The starting design was an 87-residue minibinder that laid its strands and loops against a bacterial four-helix bundle protein. Every structure and binding outcome below was computed, and none was measured.

Target sequence: MLKNYKELKVWQKAYQLCIAIYKVTKHFPNEERYGLTSQIRRSAVSVPSNIAEGYGRKTTQEYMHSLYIAYGSHCELETQIMLSKDLGYIKAEDFNDLQGWIAEVERMLKALITSLQKKHLNP

Starting design: DLLNKEVLKKLDLVFIFDKETRDFVGQIYNESGDPQDVLEELEDFMDEFEDIGIDLSKLDVAFFDKEGNHEEISLVEFYREMKEVLQ

Predicted complex (target, then binder):
Amino acid sequence: MLKNYKELKVWQKAYQLCIAIYKVTKHFPNEERYGLTSQIRRSAVSVPSNIAEGYGRKTTQEYMHSLYIAYGSHCELETQIMLSKDLGYIKAEDFNDLQGWIAEVERMLKALITSLQKKHLNP
Amino acid sequence: DLLNKEVLKKLDLVFIFDKETRDFVGQIYNESGDPQDVLEELEDFMDEFEDIGIDLSKLDVAFFDKEGNHEEISLVEFYREMKEVLQ
Repeated sequence: MLKNYKELKVWQKAYQLCIAIYKVTKHFPNEERYGLTSQIRRSAVSVPSNIAEGYGRKTTQEYMHSLYIAYGSHCELETQIMLSKDLGYIKAEDFNDLQGWIAEVERMLKALITSLQKKHLNP
Repeated sequence: DLLNKEVLKKLDLVFIFDKETRDFVGQIYNESGDPQDVLEELEDFMDEFEDIGIDLSKLDVAFFDKEGNHEEISLVEFYREMKEVLQ
């Protein structure tokens, strides 16, 4: 049995991605400190936070709701990273690494939601 | 059989869950891309489950490729098929 949300691979990967986002955005222009940098970091933190919150919920539907919120924040994060690359804030190598980790978390979120949808529909 | 060498090459994620309740009891991410690593981690889970008294016949697996295609099968049959393909 999984003992808590920290054992979820998707949470572990989202947490690691969040750390990577903080490292990359540390080098963004100071003029973005309260703009894009702040917005990206908020989106990045929201992903593992909502996964953890959903895991603590009593029902599958509440869990899925929190996972959908995490998924939305994840899409927002991906958009912001693509924008940051196009604005010249992220080196190509760093962008490629982030894209890979973003794709991992996206696949894991989708798979978990899909599996829970079967539980919700087949009680 | 659901598994063959082509399916295993594409294996991305494995969820292990109780057949009746659908509570998740384990998960495997094929980060290396080598299905032998997935088999070894599956064996570790199966040993852990037996050590704590979980009946393996009550467990199912959902396995996914990177495109989100997925199938479900009992844990025991998934293990048997993986062993056959990877021998």

The binder's Leu13, Phe15, Phe24, Tyr29 and Phe64 covered a largely nonpolar helical surface around target Met108, Ala111 and Leu112. Its second strand ran beside the target's N-terminal segment, while its acidic residues paired with target Lys13, Arg107, Lys118 and Lys119. All substitutions were in the binder.

## Mutant 1

The substitutions p.Phe15Val, p.Tyr29His and p.Lys66Asp replaced, respectively, a ring on target Ala111 and Leu112, a ring on target Lys13, Glu104 and Met108, and a lysine against target Arg107. The mutant was predicted to be a far worse binder than the starting design. It had no reliable pose, so lost nonpolar coverage is only a possible cause.

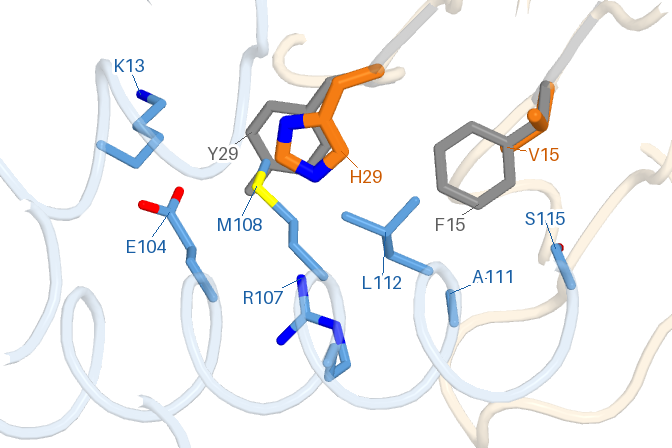
Substitutions p.Tyr29His and p.Phe15Val are overlaid on the earlier pose, with old side chains gray, new ones orange and target residues, including Glu104, Met108 and Leu112, blue. Each close-up shows one of several predicted models, with close polar atoms joined by dashes; some don't hold up in repeat predictions, and the text doesn't count them.

## Mutant 2

Here p.Phe24Leu replaced a loop ring on target Leu112, Ser115 and Leu116, while p.Glu31Asp and p.Glu72Asp shortened the acids paired with target Lys13 and Lys118. Relative to the running best, the predicted association hardly changed, and the mutant was not kept. Leu24 met target Leu2, and Asp72 retained its salt bridge, unlike Asp31. A new backbone hydrogen bond between binder Val25 and target Leu2 may have offset the losses.

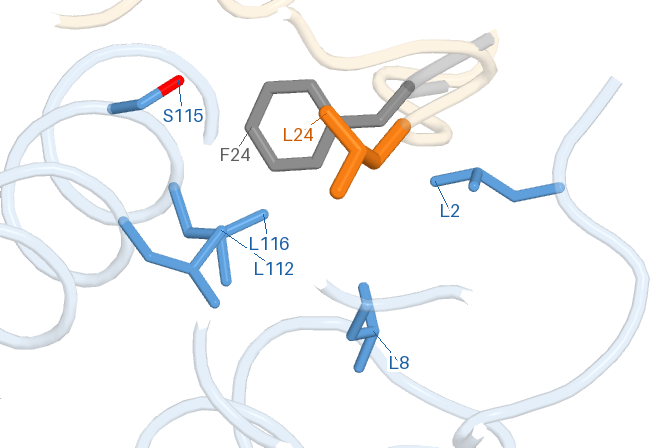
The p.Phe24Leu site is shown with target Leu2, Leu112 and Leu116.

## Mutant 3

This mutant combined p.Asp12Ala, p.Arg22Asn and p.Phe24Gln. Asp12 had paired with target Arg107, Arg22 had rested on target Lys118 and Lys119, and Phe24 had covered the target's Leu112 patch. The predicted advantage went to the running best. The binder docked differently, with Asn22 hydrogen-bonding to target Arg107, Gln24 to target Lys110, and Ala12 disengaged. A polar residue at 24 may have anchored the original pose poorly.

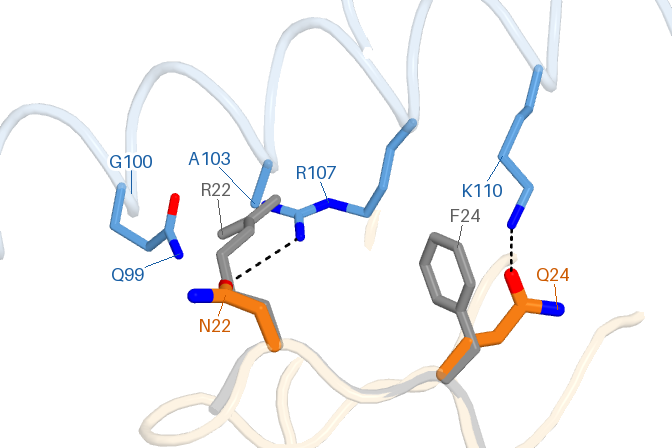
Substitutions p.Arg22Asn and p.Phe24Gln appear near target Ala103, Arg107 and Lys110, with the old binder overlaid on the new pose.

## Mutant 4

The substitutions p.Leu13Met, p.Phe24Tyr and p.Lys66Glu altered residues lying on the target's Met108, Leu112 patch and Arg107, respectively. The mutant was modelled as a much poorer binder than the running best. Its placement was too uncertain to explain why, although burying a hydroxyl among leucines can be costly.

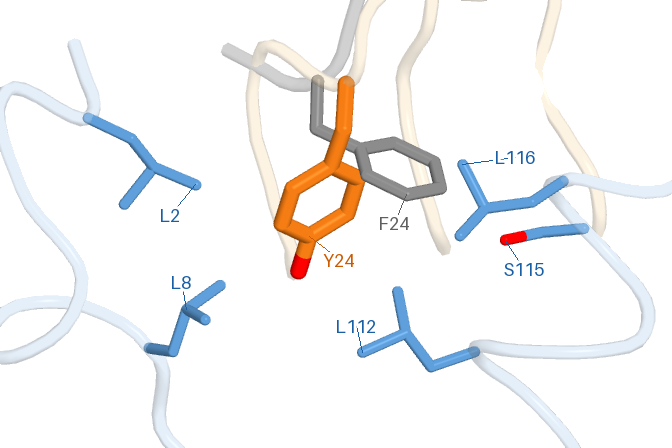
The p.Phe24Tyr site is drawn with target Leu2, Leu8 and Leu112.

## Mutant 5

With p.Phe17Leu and p.Ile52Glu, at positions lacking steady target contact, came p.Gln27Glu, whose second-strand glutamine had hydrogen-bonded to the backbone of target Glu7 and Lys9. Together they strengthened the predicted association, and the mutant became the running best. Glu27 retained the Lys9 bond, while Leu17 grazed target Ser115 and Glu52 grazed target Met1. Added negative charge may have suited this lysine-rich surface, but the contacts offered no clear explanation.

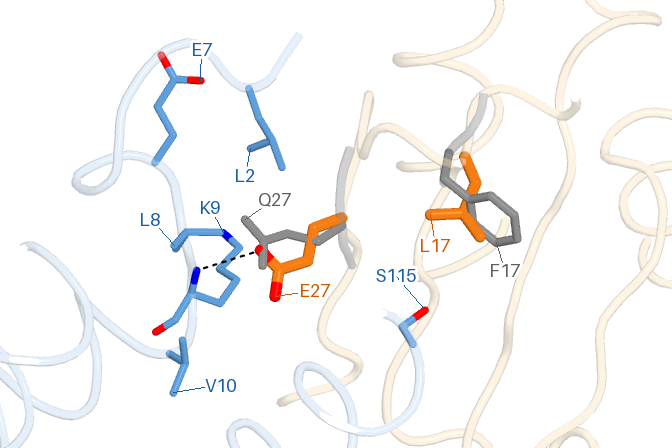
Substitutions p.Gln27Glu and p.Phe17Leu appear with target Glu7, Lys9 and Ser115.

## Mutant 6

Next, p.Leu17Gly, p.Arg22Ser and p.Glu27Met replaced the residues that brushed target Ser115, rested on target Lys118 and Lys119, and bonded to the target's Lys9 backbone. Predicted binding heavily favored the running best. No dependable pose emerged. Methionine lacks glutamate's strong hydrogen-bond acceptors, and glycine may have loosened the first strand.

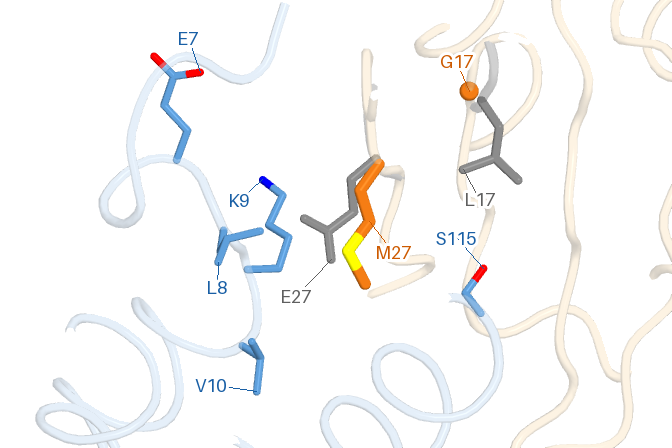
Substitutions p.Glu27Met and p.Leu17Gly are overlaid on the earlier pose beside target Lys9 and Ser115.

## Mutant 7

The reversion p.Glu27Gln accompanied p.Glu48Asp in the second helix. These glutamates had bonded to the backbone of target Lys9 and Met1, respectively. The mutant was predicted to bind about as well as the running best, which stayed. Gln27 regained its bond to target Glu7, while Asp48 lost contact, so the effects may have been small or offsetting.

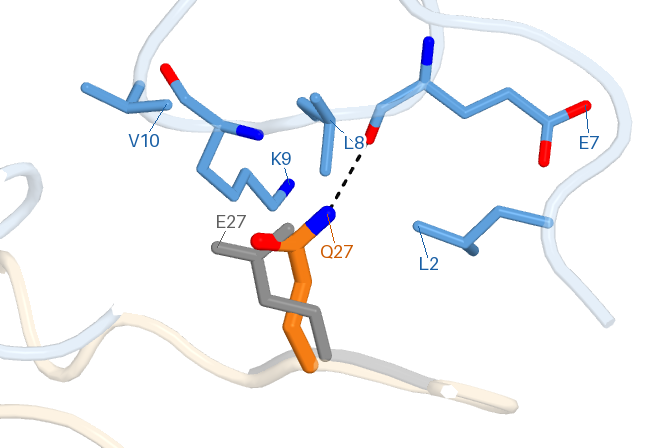
The p.Glu27Gln site is shown with target Glu7, Leu8 and Lys9.

## Mutant 8

This mutant carried p.Arg22Glu, p.Gly26Tyr and p.Tyr29Gln. Arg22 had lain on target Lys118 and Lys119, Gly26 had grazed target Leu2, and Tyr29 had spanned target Lys9, Lys13, Glu104 and Met108. The computed association weakened sharply relative to the running best. Gln29 kept Glu104 and Met108 but lost both lysines, Glu22 kept only Lys119, and Tyr26 found no steady partner. Losing the broad ring at 29 plausibly contributed.

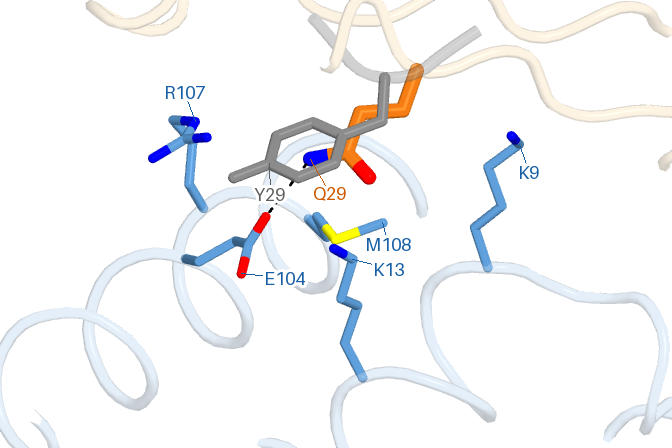
The p.Tyr29Gln site appears among target Lys9, Lys13, Glu104 and Met108.

## Mutant 9

Here p.Leu17Met changed the leucine beside target Ser115, and p.Asp23Phe replaced a loop acid paired with target Lys119. The running best held the advantage in predicted binding. Met17 made no steady contact, and Phe23 only skimmed target Lys58 and Thr60. Salt bridges to target Lys118 and Lys119 disappeared, suggesting a looser hold on that charged edge.

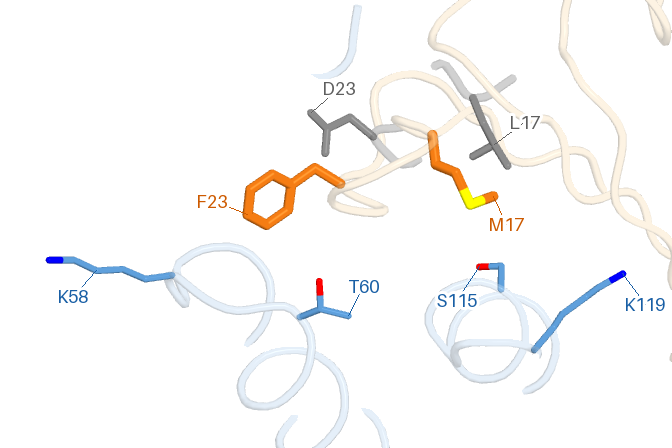
Substitutions p.Asp23Phe and p.Leu17Met appear with target Lys58, Thr60, Ser115 and Lys119.

## Mutant 10

The substitution p.Phe24Thr removed a ring from target Leu2, Leu112 and Ser115, while p.Glu31Thr and p.Glu48Met removed acids bonded to target Lys13 and the Met1 backbone. The mutant was computed to be a far worse binder than the running best. It could not be placed reliably, perhaps because nonpolar and polar anchors went together.

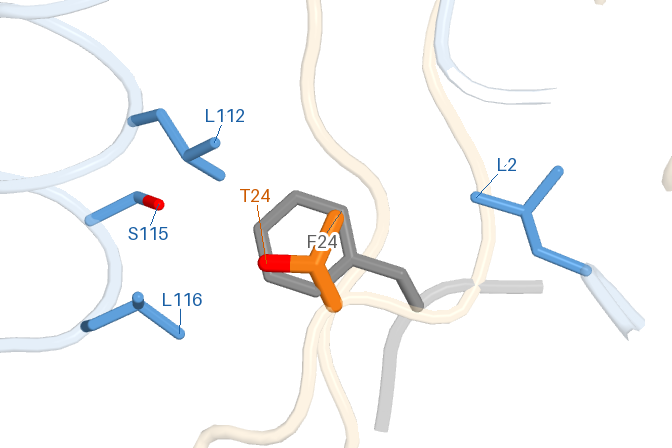
The p.Phe24Thr site is drawn with target Leu2, Leu112 and Ser115.

## Mutant 11

The helix substitutions p.Glu40Asp and p.Val85Ala, at sites without steady target contact, accompanied p.His70Ser. His70 had touched target Thr114 and hydrogen-bonded to target Lys118. The predicted association was essentially unaltered, and the running best stayed. Ser70 only brushed Lys118 and the other two remained uninvolved, suggesting that the histidine's contacts were dispensable.

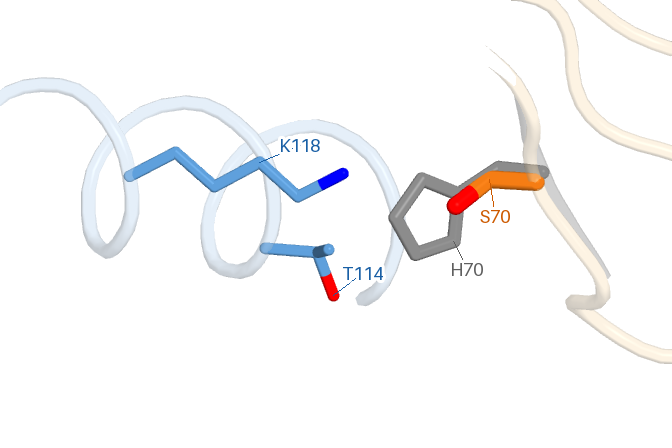
The p.His70Ser site is shown with target Thr114 and Lys118.

## Mutant 12

This mutant combined p.Arg22Lys, p.Phe24Tyr and p.Glu52Phe. The old residues had met, respectively, the target's Lys118 and Lys119, its Leu2, Leu112 and Ser115, and, faintly, its Met1. The running best won the predicted comparison by a wide margin. Tyr24 lay among target Leu2, Leu8 and Leu112, Lys22 kept Lys119, and Phe52 covered Met1. A hydroxyl in nonpolar surroundings, along with lost salt bridges from binder Asp23 and Glu72, may have outweighed the added packing.

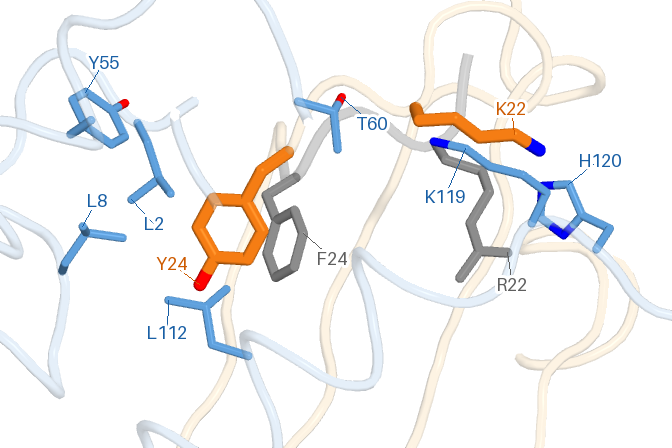
Substitutions p.Phe24Tyr and p.Arg22Lys appear with target Leu2, Leu8, Leu112 and Lys119.

## Mutant 13

The substitutions p.Leu17Trp and p.Val25Trp enlarged strand residues that had grazed target Ser115 and rested on target Met1. The mutant was predicted to be a better binder than the running best and replaced it. Trp17 spread across target Leu112, Ser115, Leu116 and Lys119, hydrogen-bonding to Ser115. Trp25 kept Met1 and paired its backbone with that of target Leu2. Either the wider coverage or the backbone pairing could have helped.

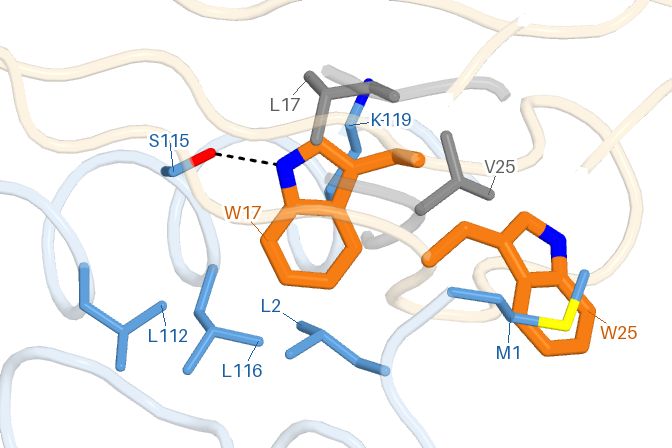
Substitutions p.Leu17Trp and p.Val25Trp appear with target Met1, Leu2, Leu112 and Ser115.

## Mutant 14

Here p.Phe24Leu replaced the ring among target Leu2, Leu8 and Leu112, and p.Trp25Val reverted the residue on target Met1. The modelled association stayed about level, so the running best was retained. Leu24 touched only Leu2, while Val25 preserved both the Met1 contact and the backbone bond. That pairing apparently did not require tryptophan.

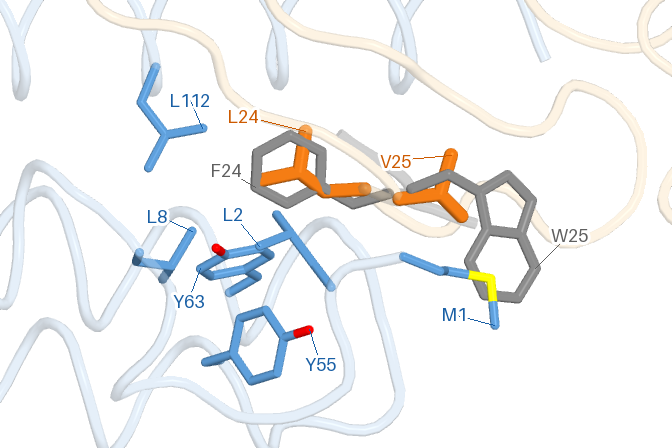
Substitutions p.Phe24Leu and p.Trp25Val are drawn with target Met1, Leu2, Leu8 and Leu112.

## Mutant 15

This mutant carried p.Glu27Asp, p.Asp60Ser and p.Phe64Met. Glu27 had bonded to the backbone of target Lys9 and Val10, Asp60 had paired with target Lys119, and Phe64 had covered target Ala111, Thr114 and Ser115. Predicted binding strongly favored the running best. Asp27 lost Val10, Ser60 offered only a hydrogen bond, and Met64 lost Thr114. Backbone bonds to target Met1 and Leu2 also vanished, so the shorter acid may have shifted the second strand, though its effect was not isolated.

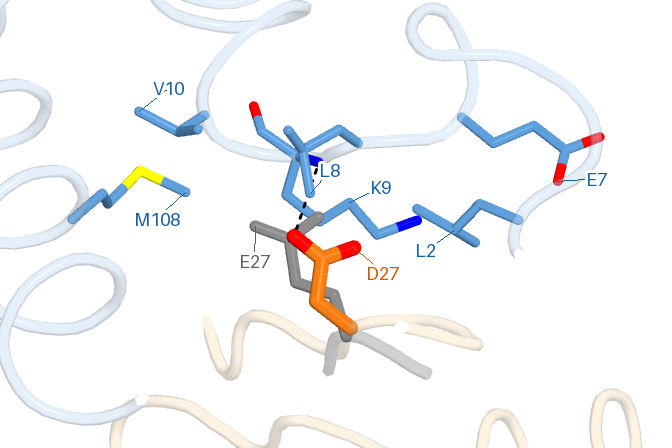
The p.Glu27Asp site is shown with target Leu8, Lys9 and Val10.

## Mutant 16

The substitutions p.Trp17Leu, p.Phe24Leu and p.Phe45Tyr changed rings lying, respectively, around target Ser115, among target Leu2, Leu8 and Leu112, and on target Met1. They strengthened the predicted association and were carried forward. Leu17 kept Ser115, Leu24 kept Leu2 and Leu112, and Tyr45 stayed on Met1. Binder Arg22 gained hydrogen bonds to the backbone of target Ser115 and Gln117, and binder Asp23 bonded to target Thr60. The smaller side chains may together have let this loop settle.

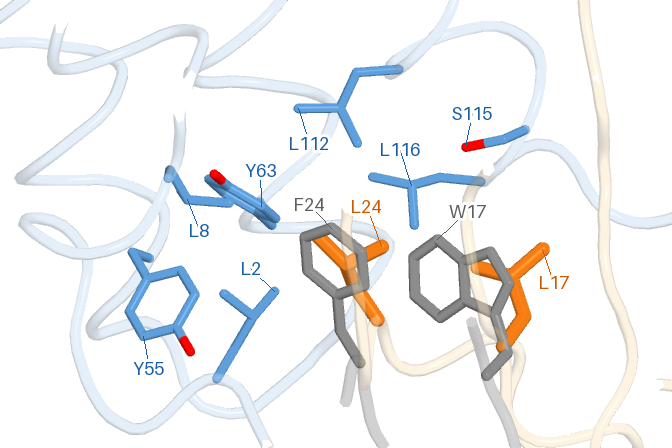
Substitutions p.Phe24Leu and p.Trp17Leu appear with target Leu2, Leu112 and Ser115.

## What the predictions favored

Mutant 16 was the overall best, with a confidently modelled interface and far better predicted binding than the start. It carried p.Phe17Leu, p.Phe24Leu, p.Val25Trp, p.Gln27Glu, p.Phe45Tyr and p.Ile52Glu.

Final design: DLLNKEVLKKLDLVFILDKETRDLWGEIYNESGDPQDVLEELEDYMDEFEDEGIDLSKLDVAFFDKEGNHEEISLVEFYREMKEVLQ

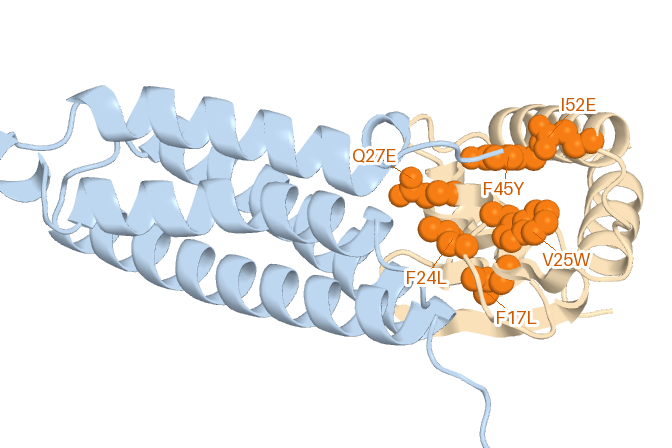
The final complex shows the target pale blue, the binder pale orange and side chains that differ from the start as orange spheres.

Because substitutions always came in groups, preferences at single positions remain inferences. The predictions favored a nonpolar center, with binder Leu13, Phe15, Tyr29 and Phe64 covering the target helix around Met108, Ala111 and Leu112. Binder position 24 suited leucine or phenylalanine, and position 17 leucine or tryptophan, depending on its neighbors.

Along the target's N-terminal segment, they favored backbone pairing at binder position 25, with valine or tryptophan, and glutamate or glutamine at 27 to reach the target backbone. The binder's second helix helped enclose target Met1, while its acids met target Lys9, Lys13, Arg107 and Lys119 around the rim. Binder His70 appeared replaceable.

Changes to avoid, each seen only in mutants with weaker predicted binding, included polar or hydroxyl-bearing residues at 24, smaller side chains at 15 or 29, aspartate or methionine at 27, acids at 66, and replacement of binder Asp12, Arg22, Asp23 or Phe64.